# Nanobody substitutions against a Burkholderiales chalcone isomerase domain-containing protein

The target is a chalcone isomerase domain-containing protein from Burkholderiales.

Target sequence: MTASATSASTPTWPRMARCAGMLTLTAASAIYIPHAHATGSSFAPTEVVQGTPLVLQGSSTRYRAIFKVYDMALYLPRKVQTVEEALQLNGPVGIQFLALRDLPGADLGLSFIRGLKNNATPEQMQRYTLTSNRLIEIFSGRSKVAPGETFAMEFVPGQGTTFFIHGVQQGDPVGDDEYFGLILRIWLGDAPADRKLKASLVPAAAR

Starting nanobody (numbered sequentially, not by an antibody scheme): QVQLQESGGGLVQPGGSLRLSCAASGTPNSLILLGWYRQAPGKERELVASILDDGITDYAESVEGRFTISRDNVKNTLYLQMNSLKPEDTAMYYCRDVISNSWGQGTQVTVSS

Computed backbone of the complex, before any changes:
């Protein structure tokens, strides 16, 4: 029950789950790491998704006009050199965001649906319109994500995409493998949300 | 701020038809993705059909082929044509602007003989 005094389990947050003694609760105690308060692009170099280690492929800041909106990090099973390689890579994918200003839930939902429409075919949008309702509801159901709060996606092939807001899982996985490809194209597609962000996440090969 | 008001519900026999309407008003950015939801007694609210502002639609499997969602962007009105109604379609029906997370008050549809 009490892990604690516990439970100072991580260096950045109080004593969570560092068990003294010989017996550790390994199965029930996932390593709890508080989100980092990053300025700019101070994301961890690795992430684990369902036991699969991922490496930081790239990170940068999304702008709207001259104003910073969020920092974003893309995690892949291995580093890649092209957007096509990133879009075709088999395995789990992680995407983390750190809000740099108030991000109203409606504005996040609008950005997602516009990003999907700009990078998907009409046939894909039709196939995934109900799925897109589920994605949009995750963000539009809250008033905002505040500065310093995080949100994240974790994709697992065959399972779909799980969304997190400030470390809290938001329902069941959304969509299938193809749908995650559409989500990823919001930032890596031909009409990306921010061209400089795309270039920073997956630098183009030589000119 | 989006405001939504449904109408058109009622009592109908199995095999019958109803047409639901939803009058919407709001900001320009909030009427891009509209949907009809329903909640049957003892069940959770479920998405029935969705429509984008450019007319692309999608349907839950349980109603595909029987229900048709449409919208009039000039009147800002959302419609649900429900044909071949079954007792399991009995529910409170809600329209929703998904982006703004705004709901109507609902209109009851009851399918019984």
């Amino acid at each position: 029950m009490t892990a604690s005094a516990t439970s100072a389990s991580t260096p950045t947050w109080p004593r969570m789950a560092r068990c003294a003694g010989m017996l550790t609760l390994t199965a029930a105690s996932a390593i709890y790491i508080p989100h980092a308060h990053a300025t700019g692009s101070s994301f961890a170099p690795t992430e684990v998704v369902q036991g699969t280690p991922l490496v930081l492929q790239g990170s940068s800041t999304r702008y709207r006009a001259i104003f910073k909106v969020y920092d974003m990090a893309l995690y892949l099973p291995r580093k890649v050199q092209t957007v096509e390689e990133a879009l075709q890579l088999n395995g789990p994918v992680g995407i983390q965001f750190l809000a740099l200003r108030d991000l109203p839930g409606a504005d996040l939902g609008l950005s997602f649906i516009r990003g999907l429409k700009n990078n998907a075919t009409p046939e894909q949008m039709q196939r995934y319109t109900l799925t897109s309702n589920r994605l949009i509801e995750i963000f539009s159901g809250r008033s905002k994500v505040a500065p310093g709060e995080t949100f994240a996606m974790e994709f697992v092939p065959g399972q779909g995409t799980t969304f997190f807001i400030h470390g809290v899982q938001q329902g069941d996985p959304v969509g299938d493998d193809e749908y995650f490809g559409l989500i990823l194209r919001i930032w890596l597609g031909d009409a990306p949300a921010d061209r400089k962000l795309k270039a920073s996440l997956v630098p183009a090969a030589a000119r | 701020q989006v405001q939504l008001q449904e109408s058109g519900g009622g009592l109908v026999q199995p095999g019958g038809s109803l047409r639901l309407s939803c009058a919407a008003s709001g900001t320009p950015n909030s009427l891009i993705l509209l949907g009809w939801y329903r909640q049957a007694p003892g069940k959770e609210r479920e998405l029935v059909a969705s429509i984008l502002d450019d007319g692309i639609t999608d349907y839950a499997e349980s109603v595909e082929g029987r229900f048709t969602i449409s919208r009039d962007n000039v009147k800002n009105t959302l419609y649900l044509q429900m044909n071949s109604l079954k007792p399991e379609d009995t529910a409170m029906y809600y329209c929703r602007d998904v982006i703004s997370n705004s709901w109507g008050q609902g209109t009851q549809v009851t399918v019984s003989s």

All structures and effects described here are computed predictions, and no binding has been measured.

Mutant 1. I32→L + I56→F is predicted to impair binding severely relative to the starting nanobody, which serves as the template. In the template, CDR1 residue I32 rests against target L110, and CDR2 residue I56 lies across target P122, M125 and Q126. Leucine moves the branch point of the first side chain, while phenylalanine puts a larger, flat ring in place of the second. Both are still hydrophobic, so shape may be the difficulty. The mutant has no reliable placement on the target, and the two effects cannot be separated.

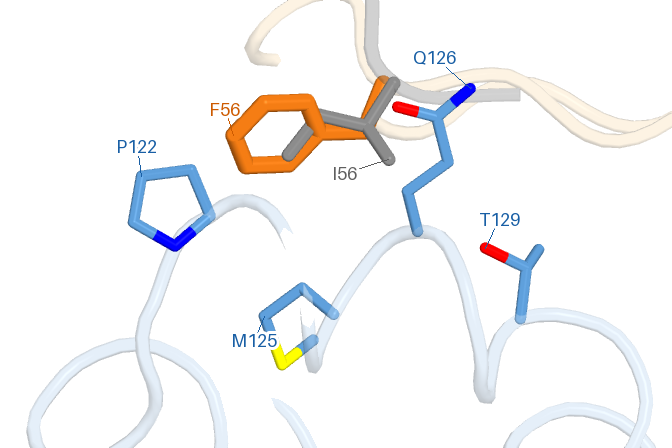
Binder I56→F near target P122, M125, Q126 and T129, with the old side chain in gray, the new one in orange and target residues in blue. These views use one predicted model apiece and draw its polar contacts as dashes; the description keeps to bonds found in a majority of the models.

Mutant 2. L52→T + D58→N, both in CDR2, gives a much poorer predicted binder. Template L52 contacts target I113 and K117, while D58 sits against target T129 and L130 and hydrogen-bonds to their backbone. Threonine offers less nonpolar surface than leucine, and asparagine keeps the shape of aspartate but drops its charge. Either change could matter, and the modelled complex is too uncertain to say which.

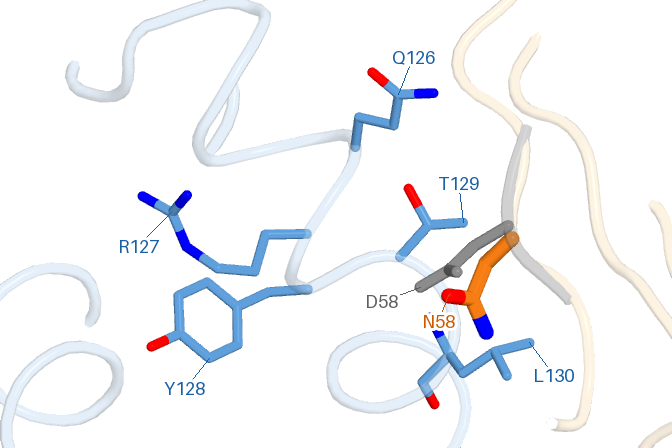
Binder D58→N, laid onto the template's pose, beside target Q126, R127, Y128, T129 and L130.

Mutant 3. L52→D + Y59→I is predicted to be highly damaging. The first substitution puts a carboxylate where leucine meets target I113 and K117. The second replaces a CDR2 tyrosine that only grazes target L130. No dependable binding mode emerges. Position 52 is the likelier cause because it is more involved in the interface, although this pair alone cannot establish that.

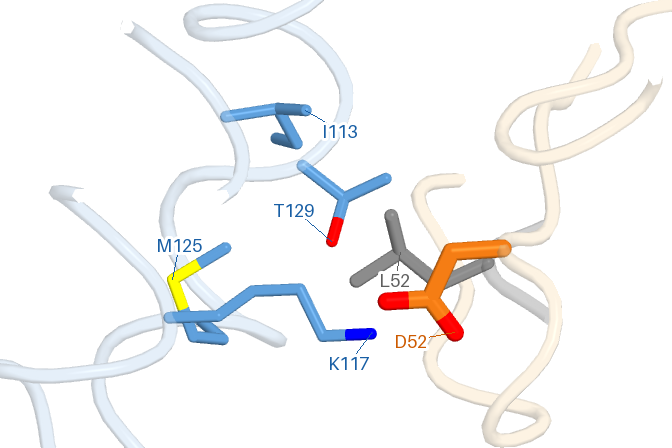
Binder L52→D, laid onto the template's pose, among target I113, K117, M125 and T129.

Mutant 4. D58→I is predicted to impair binding. Isoleucine cannot make the side-chain hydrogen bonding that aspartate offers to the backbone of target T129 and L130, and it branches close to its own main chain. Its hydrophobic surface might seem a match for L130, but this shape apparently suits the site poorly. The position of the mutant on the target is uncertain, so its new contacts are unknown.

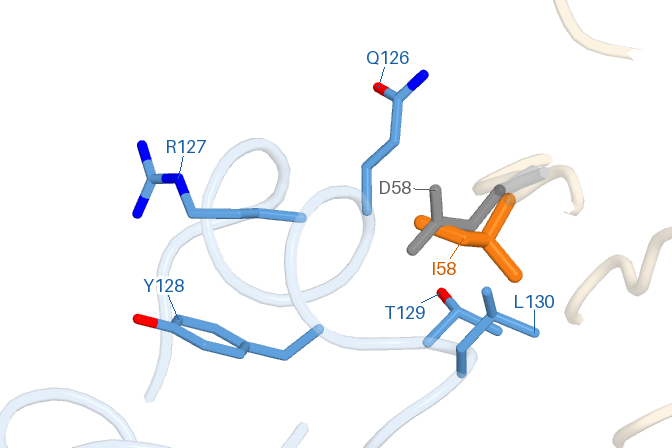
Binder D58→I alongside target residues Q126 to L130.

Mutant 5. L52→F makes a poorer predicted binder than the template. The side chain facing target I113 and K117 remains nonpolar but becomes larger and more rigid. The model finds no convincing way to seat this nanobody. A plausible reading is that the site is sized for leucine and does not readily take an aromatic ring.

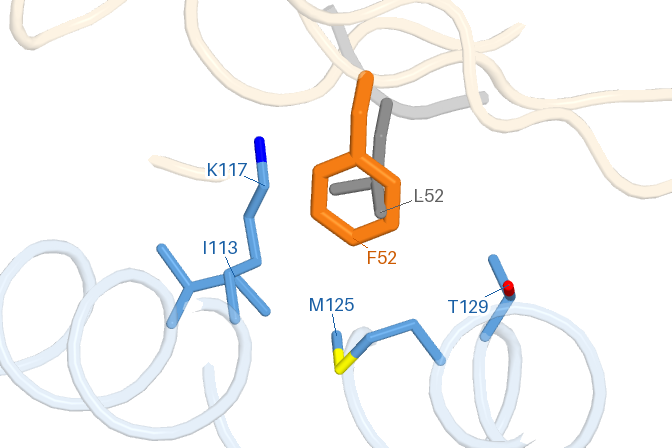
Binder L52→F with target I113, K117, M125 and T129.

Mutant 6. L52→D on its own is predicted to be severely damaging, and again no trustworthy complex forms. This substitution is therefore enough to account for mutant 3. Aspartate might be expected to pair with target K117, but it also removes the hydrophobic cover from target I113 and adds negative charge next to binder D53 and D54. With the threonine and phenylalanine results, this suggests that position 52 needs a medium-sized aliphatic side chain.

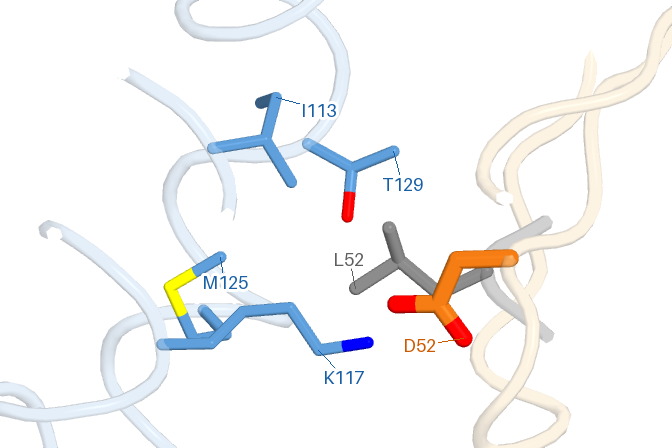
Binder L52→D in the vicinity of target I113, K117, M125 and T129.

Mutant 7. D58→Y is predicted to improve binding and becomes the template. Tyrosine still lies against target T129 and L130, though without the hydrogen bonding of aspartate to their backbone. Next door, the main chain of binder T57 gains a hydrogen bond to target Q126, while binder S50 loses its bond to target N133. The ring may let CDR2 settle slightly differently along the helical surface. Since isoleucine fares worse here, added hydrophobicity alone does not explain the gain.

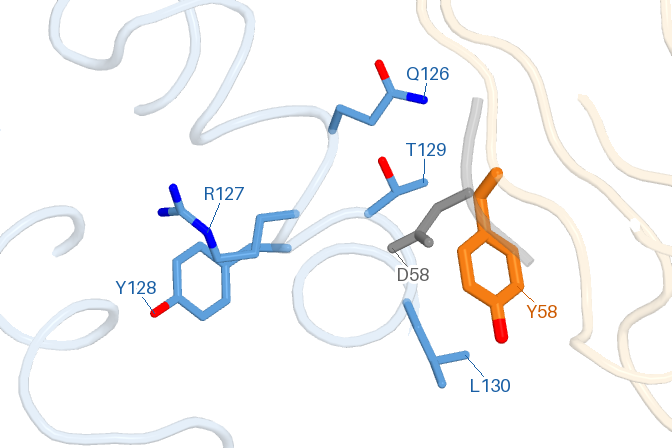
Binder D58→Y next to target Q126, R127, Y128, T129 and L130.

Mutant 8. I32→P + T57→Y is predicted to be advantageous, and both substitutions are carried into the template. P32 keeps the contact that isoleucine makes with target L110. Y57 keeps the hydrogen bond to target Q126, which comes from the main chain and so survives the change of side chain. Binder S50 also recovers its hydrogen bond to target N133. Proline may stiffen CDR1 in a useful conformation, but neither substitution is tested alone, so the credit belongs to the pair.

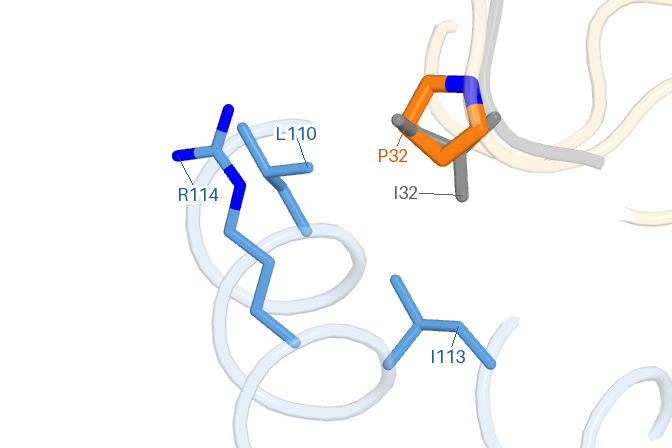
Binder I32→P near target L110, I113 and R114.

Mutant 9. Y57→F + R96→F yields a far poorer predicted binder, with no reliable pose. In the template, CDR3 residue R96 lies against target E137 and forms a salt bridge with it. Phenylalanine cannot pair with that carboxylate. At position 57 only a hydroxyl is removed, and the main-chain bond to target Q126 should not need it. The loss of arginine is thus the more probable cause, although the two changes are not separated here.

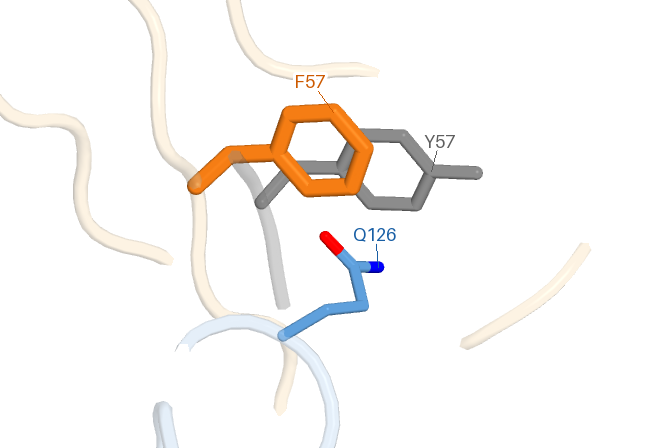
Binder Y57→F beside target Q126.

Mutant 10. D53→Q is predicted to impair binding greatly. D53, in CDR2, forms a salt bridge with target K117. Glutamine is longer and neutral, so it could accept a hydrogen bond from lysine but cannot balance its charge. The mutant is not placed with confidence, which suggests that polarity alone is insufficient and that the charge or short reach of aspartate matters.

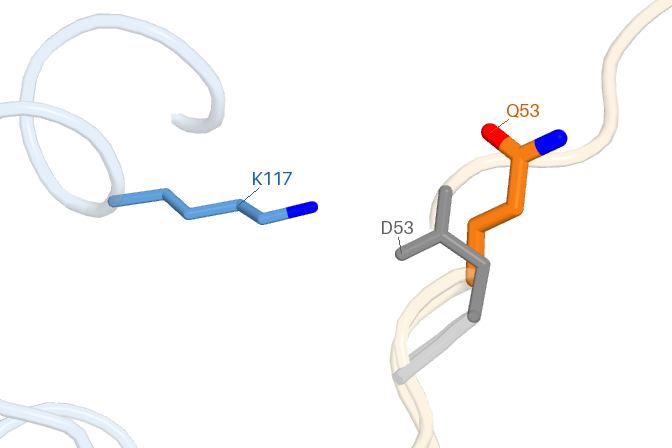
Binder D53→Q with target K117.

Mutant 11. I99→V is predicted to be very damaging, even though it removes just one carbon. In the current template, CDR3 residue I99 nestles against target A106, G109, L110 and I136. Valine retains only the A106 contact from that group, and a new main-chain hydrogen bond to target S140 does not compensate. Small residues such as alanine and glycine leave a hollow on a helix face, and isoleucine probably fills this one where valine falls short.

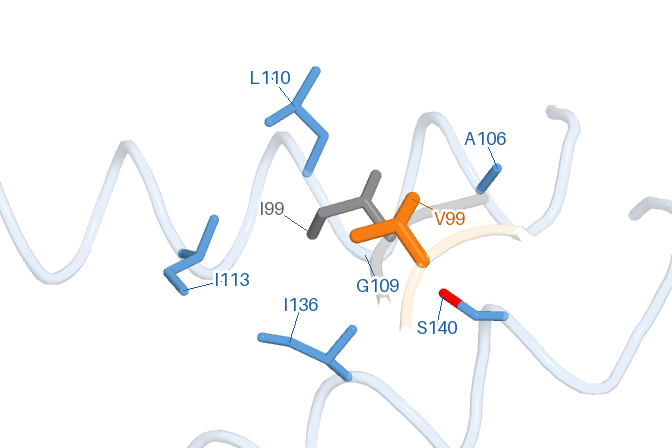
Binder I99→V among target A106, G109, L110, I113, I136 and S140.

Mutant 12. With R96→Q, the nanobody is a much poorer predicted binder. Arginine provides both packing and a salt bridge at target E137, whereas the shorter, uncharged glutamine hardly reaches it. Binder V98 picks up a contact with target I136, but this does not offset the loss. The result supports the reading of mutant 9, that position 96 needs a long, positively charged side chain.

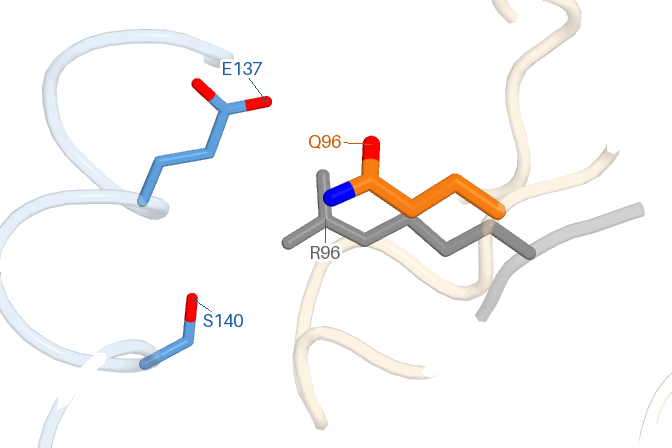
Binder R96→Q near target E137 and S140.

Mutant 13. D54→R is predicted to cause a large loss of binding, and no credible complex is obtained. CDR2 residue D54 forms a salt bridge with target K117 in the starting design but only brushes it in the current template. Even so, arginine brings a bulky positive group close to that lysine. It may repel K117 or compete with it for binder D53. A residue with little direct contact can still be constrained by the charges around it.

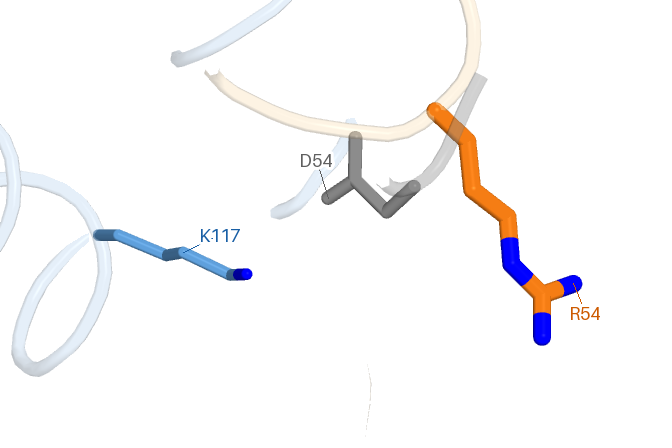
Binder D54→R next to target K117.

Mutant 14. I99→L is predicted to be strongly damaging. Leucine has the same volume as isoleucine but branches one carbon further out. The template's fit against target A106, G109, L110 and I136 gives way to an uncertain pose. Since both the shorter valine and the isomeric leucine fare badly, this patch appears to select for length and branching together.

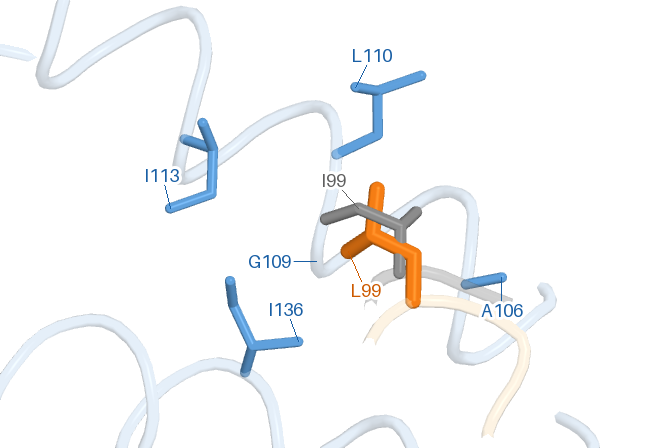
Binder I99→L among target A106, G109, L110, I113 and I136.

Mutant 15. Y58→D, a return to the starting residue, is predicted to improve binding substantially and becomes the template. Aspartate lies against target T129 and L130 as tyrosine does, without regaining its original hydrogen bonding to their backbone. The contacts change elsewhere: binder L33 now meets target N133 and I136, framework residue Y37 hydrogen-bonds to target N133, and binder I99 loses touch with target I136. The smaller side chain may allow closer seating around N133. The preference is the opposite of that in mutant 7, and the local contacts do not explain why. The background now contains P32 and Y57, so the better residue at 58 appears to depend on the rest of the design.

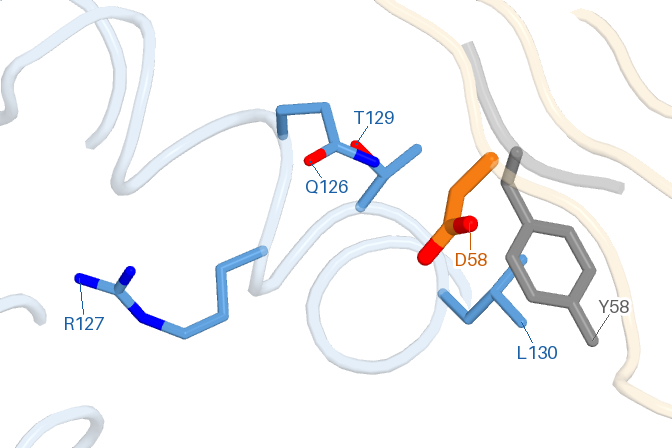
Binder Y58→D beside target Q126, R127, T129 and L130.

Mutant 16. Y59→K gives a better predicted binder and is kept. Like the tyrosine it replaces, lysine makes only glancing contact with target L130, so the contacts do not account for the improvement. A flexible, charged side chain may simply suit this position at the edge of the interface.

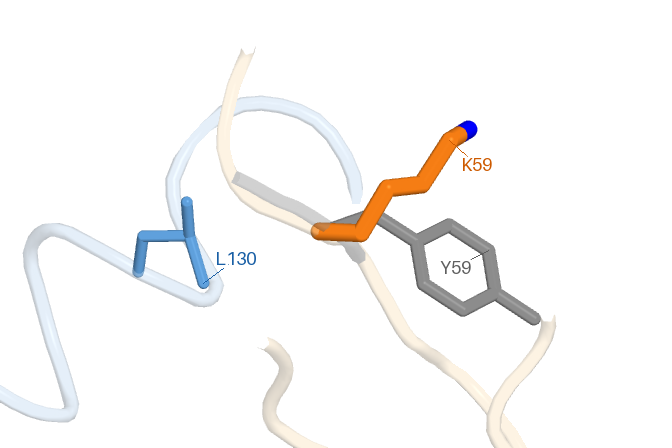
Binder Y59→K near target L130.

Mutant 16 is the best design overall and a far better predicted binder than the starting nanobody, with a confidently modelled interface. Its net change is I32→P + T57→Y + Y59→K.

Final nanobody: QVQLQESGGGLVQPGGSLRLSCAASGTPNSLPLLGWYRQAPGKERELVASILDDGIYDKAESVEGRFTISRDNVKNTLYLQMNSLKPEDTAMYYCRDVISNSWGQGTQVTVSS

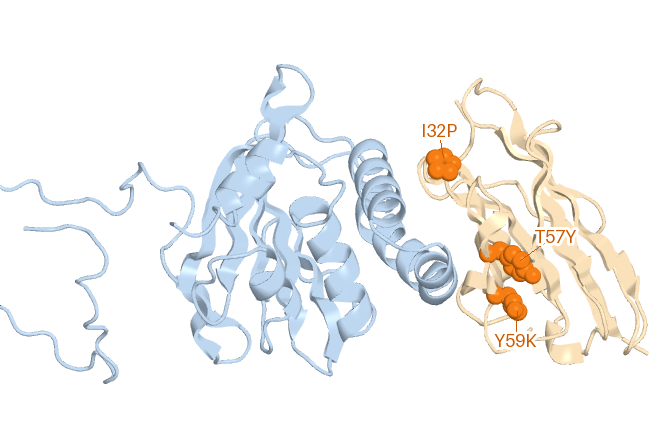
The whole final complex, with the target in pale blue, the binder in pale orange and the side chains that differ from the start as orange spheres.

The predictions favor a binder that meets this helical surface with closely fitted aliphatic side chains and complementary charges. Isoleucine is preferred at binder position 99, against target A106, G109 and L110, and leucine at 52, against target I113 and M125 in the final model. Binder D53 and D54 pair with target K117, and binder R96 pairs with target E137.

Several other contacts support these in the model, though most are not tested individually. Binder L33, Y37, L47, S50 and V98 surround target N133, with Y37 and S50 supplying hydrogen bonds. Binder I56 covers target P122, M125 and Q126, and the main chains of binder Y57 and V98 bond to target Q126 and S140, respectively.

The predicted gains come from positions 32 and 57 together, as proline and tyrosine, and from lysine at 59. In that background, aspartate is favored over tyrosine at 58, so earlier choices are worth retesting after other changes. The predictions argue against neutralizing binder D53 or R96, placing a positive charge at 54, putting an acidic or aromatic residue at 52, and making even conservative replacements of I99.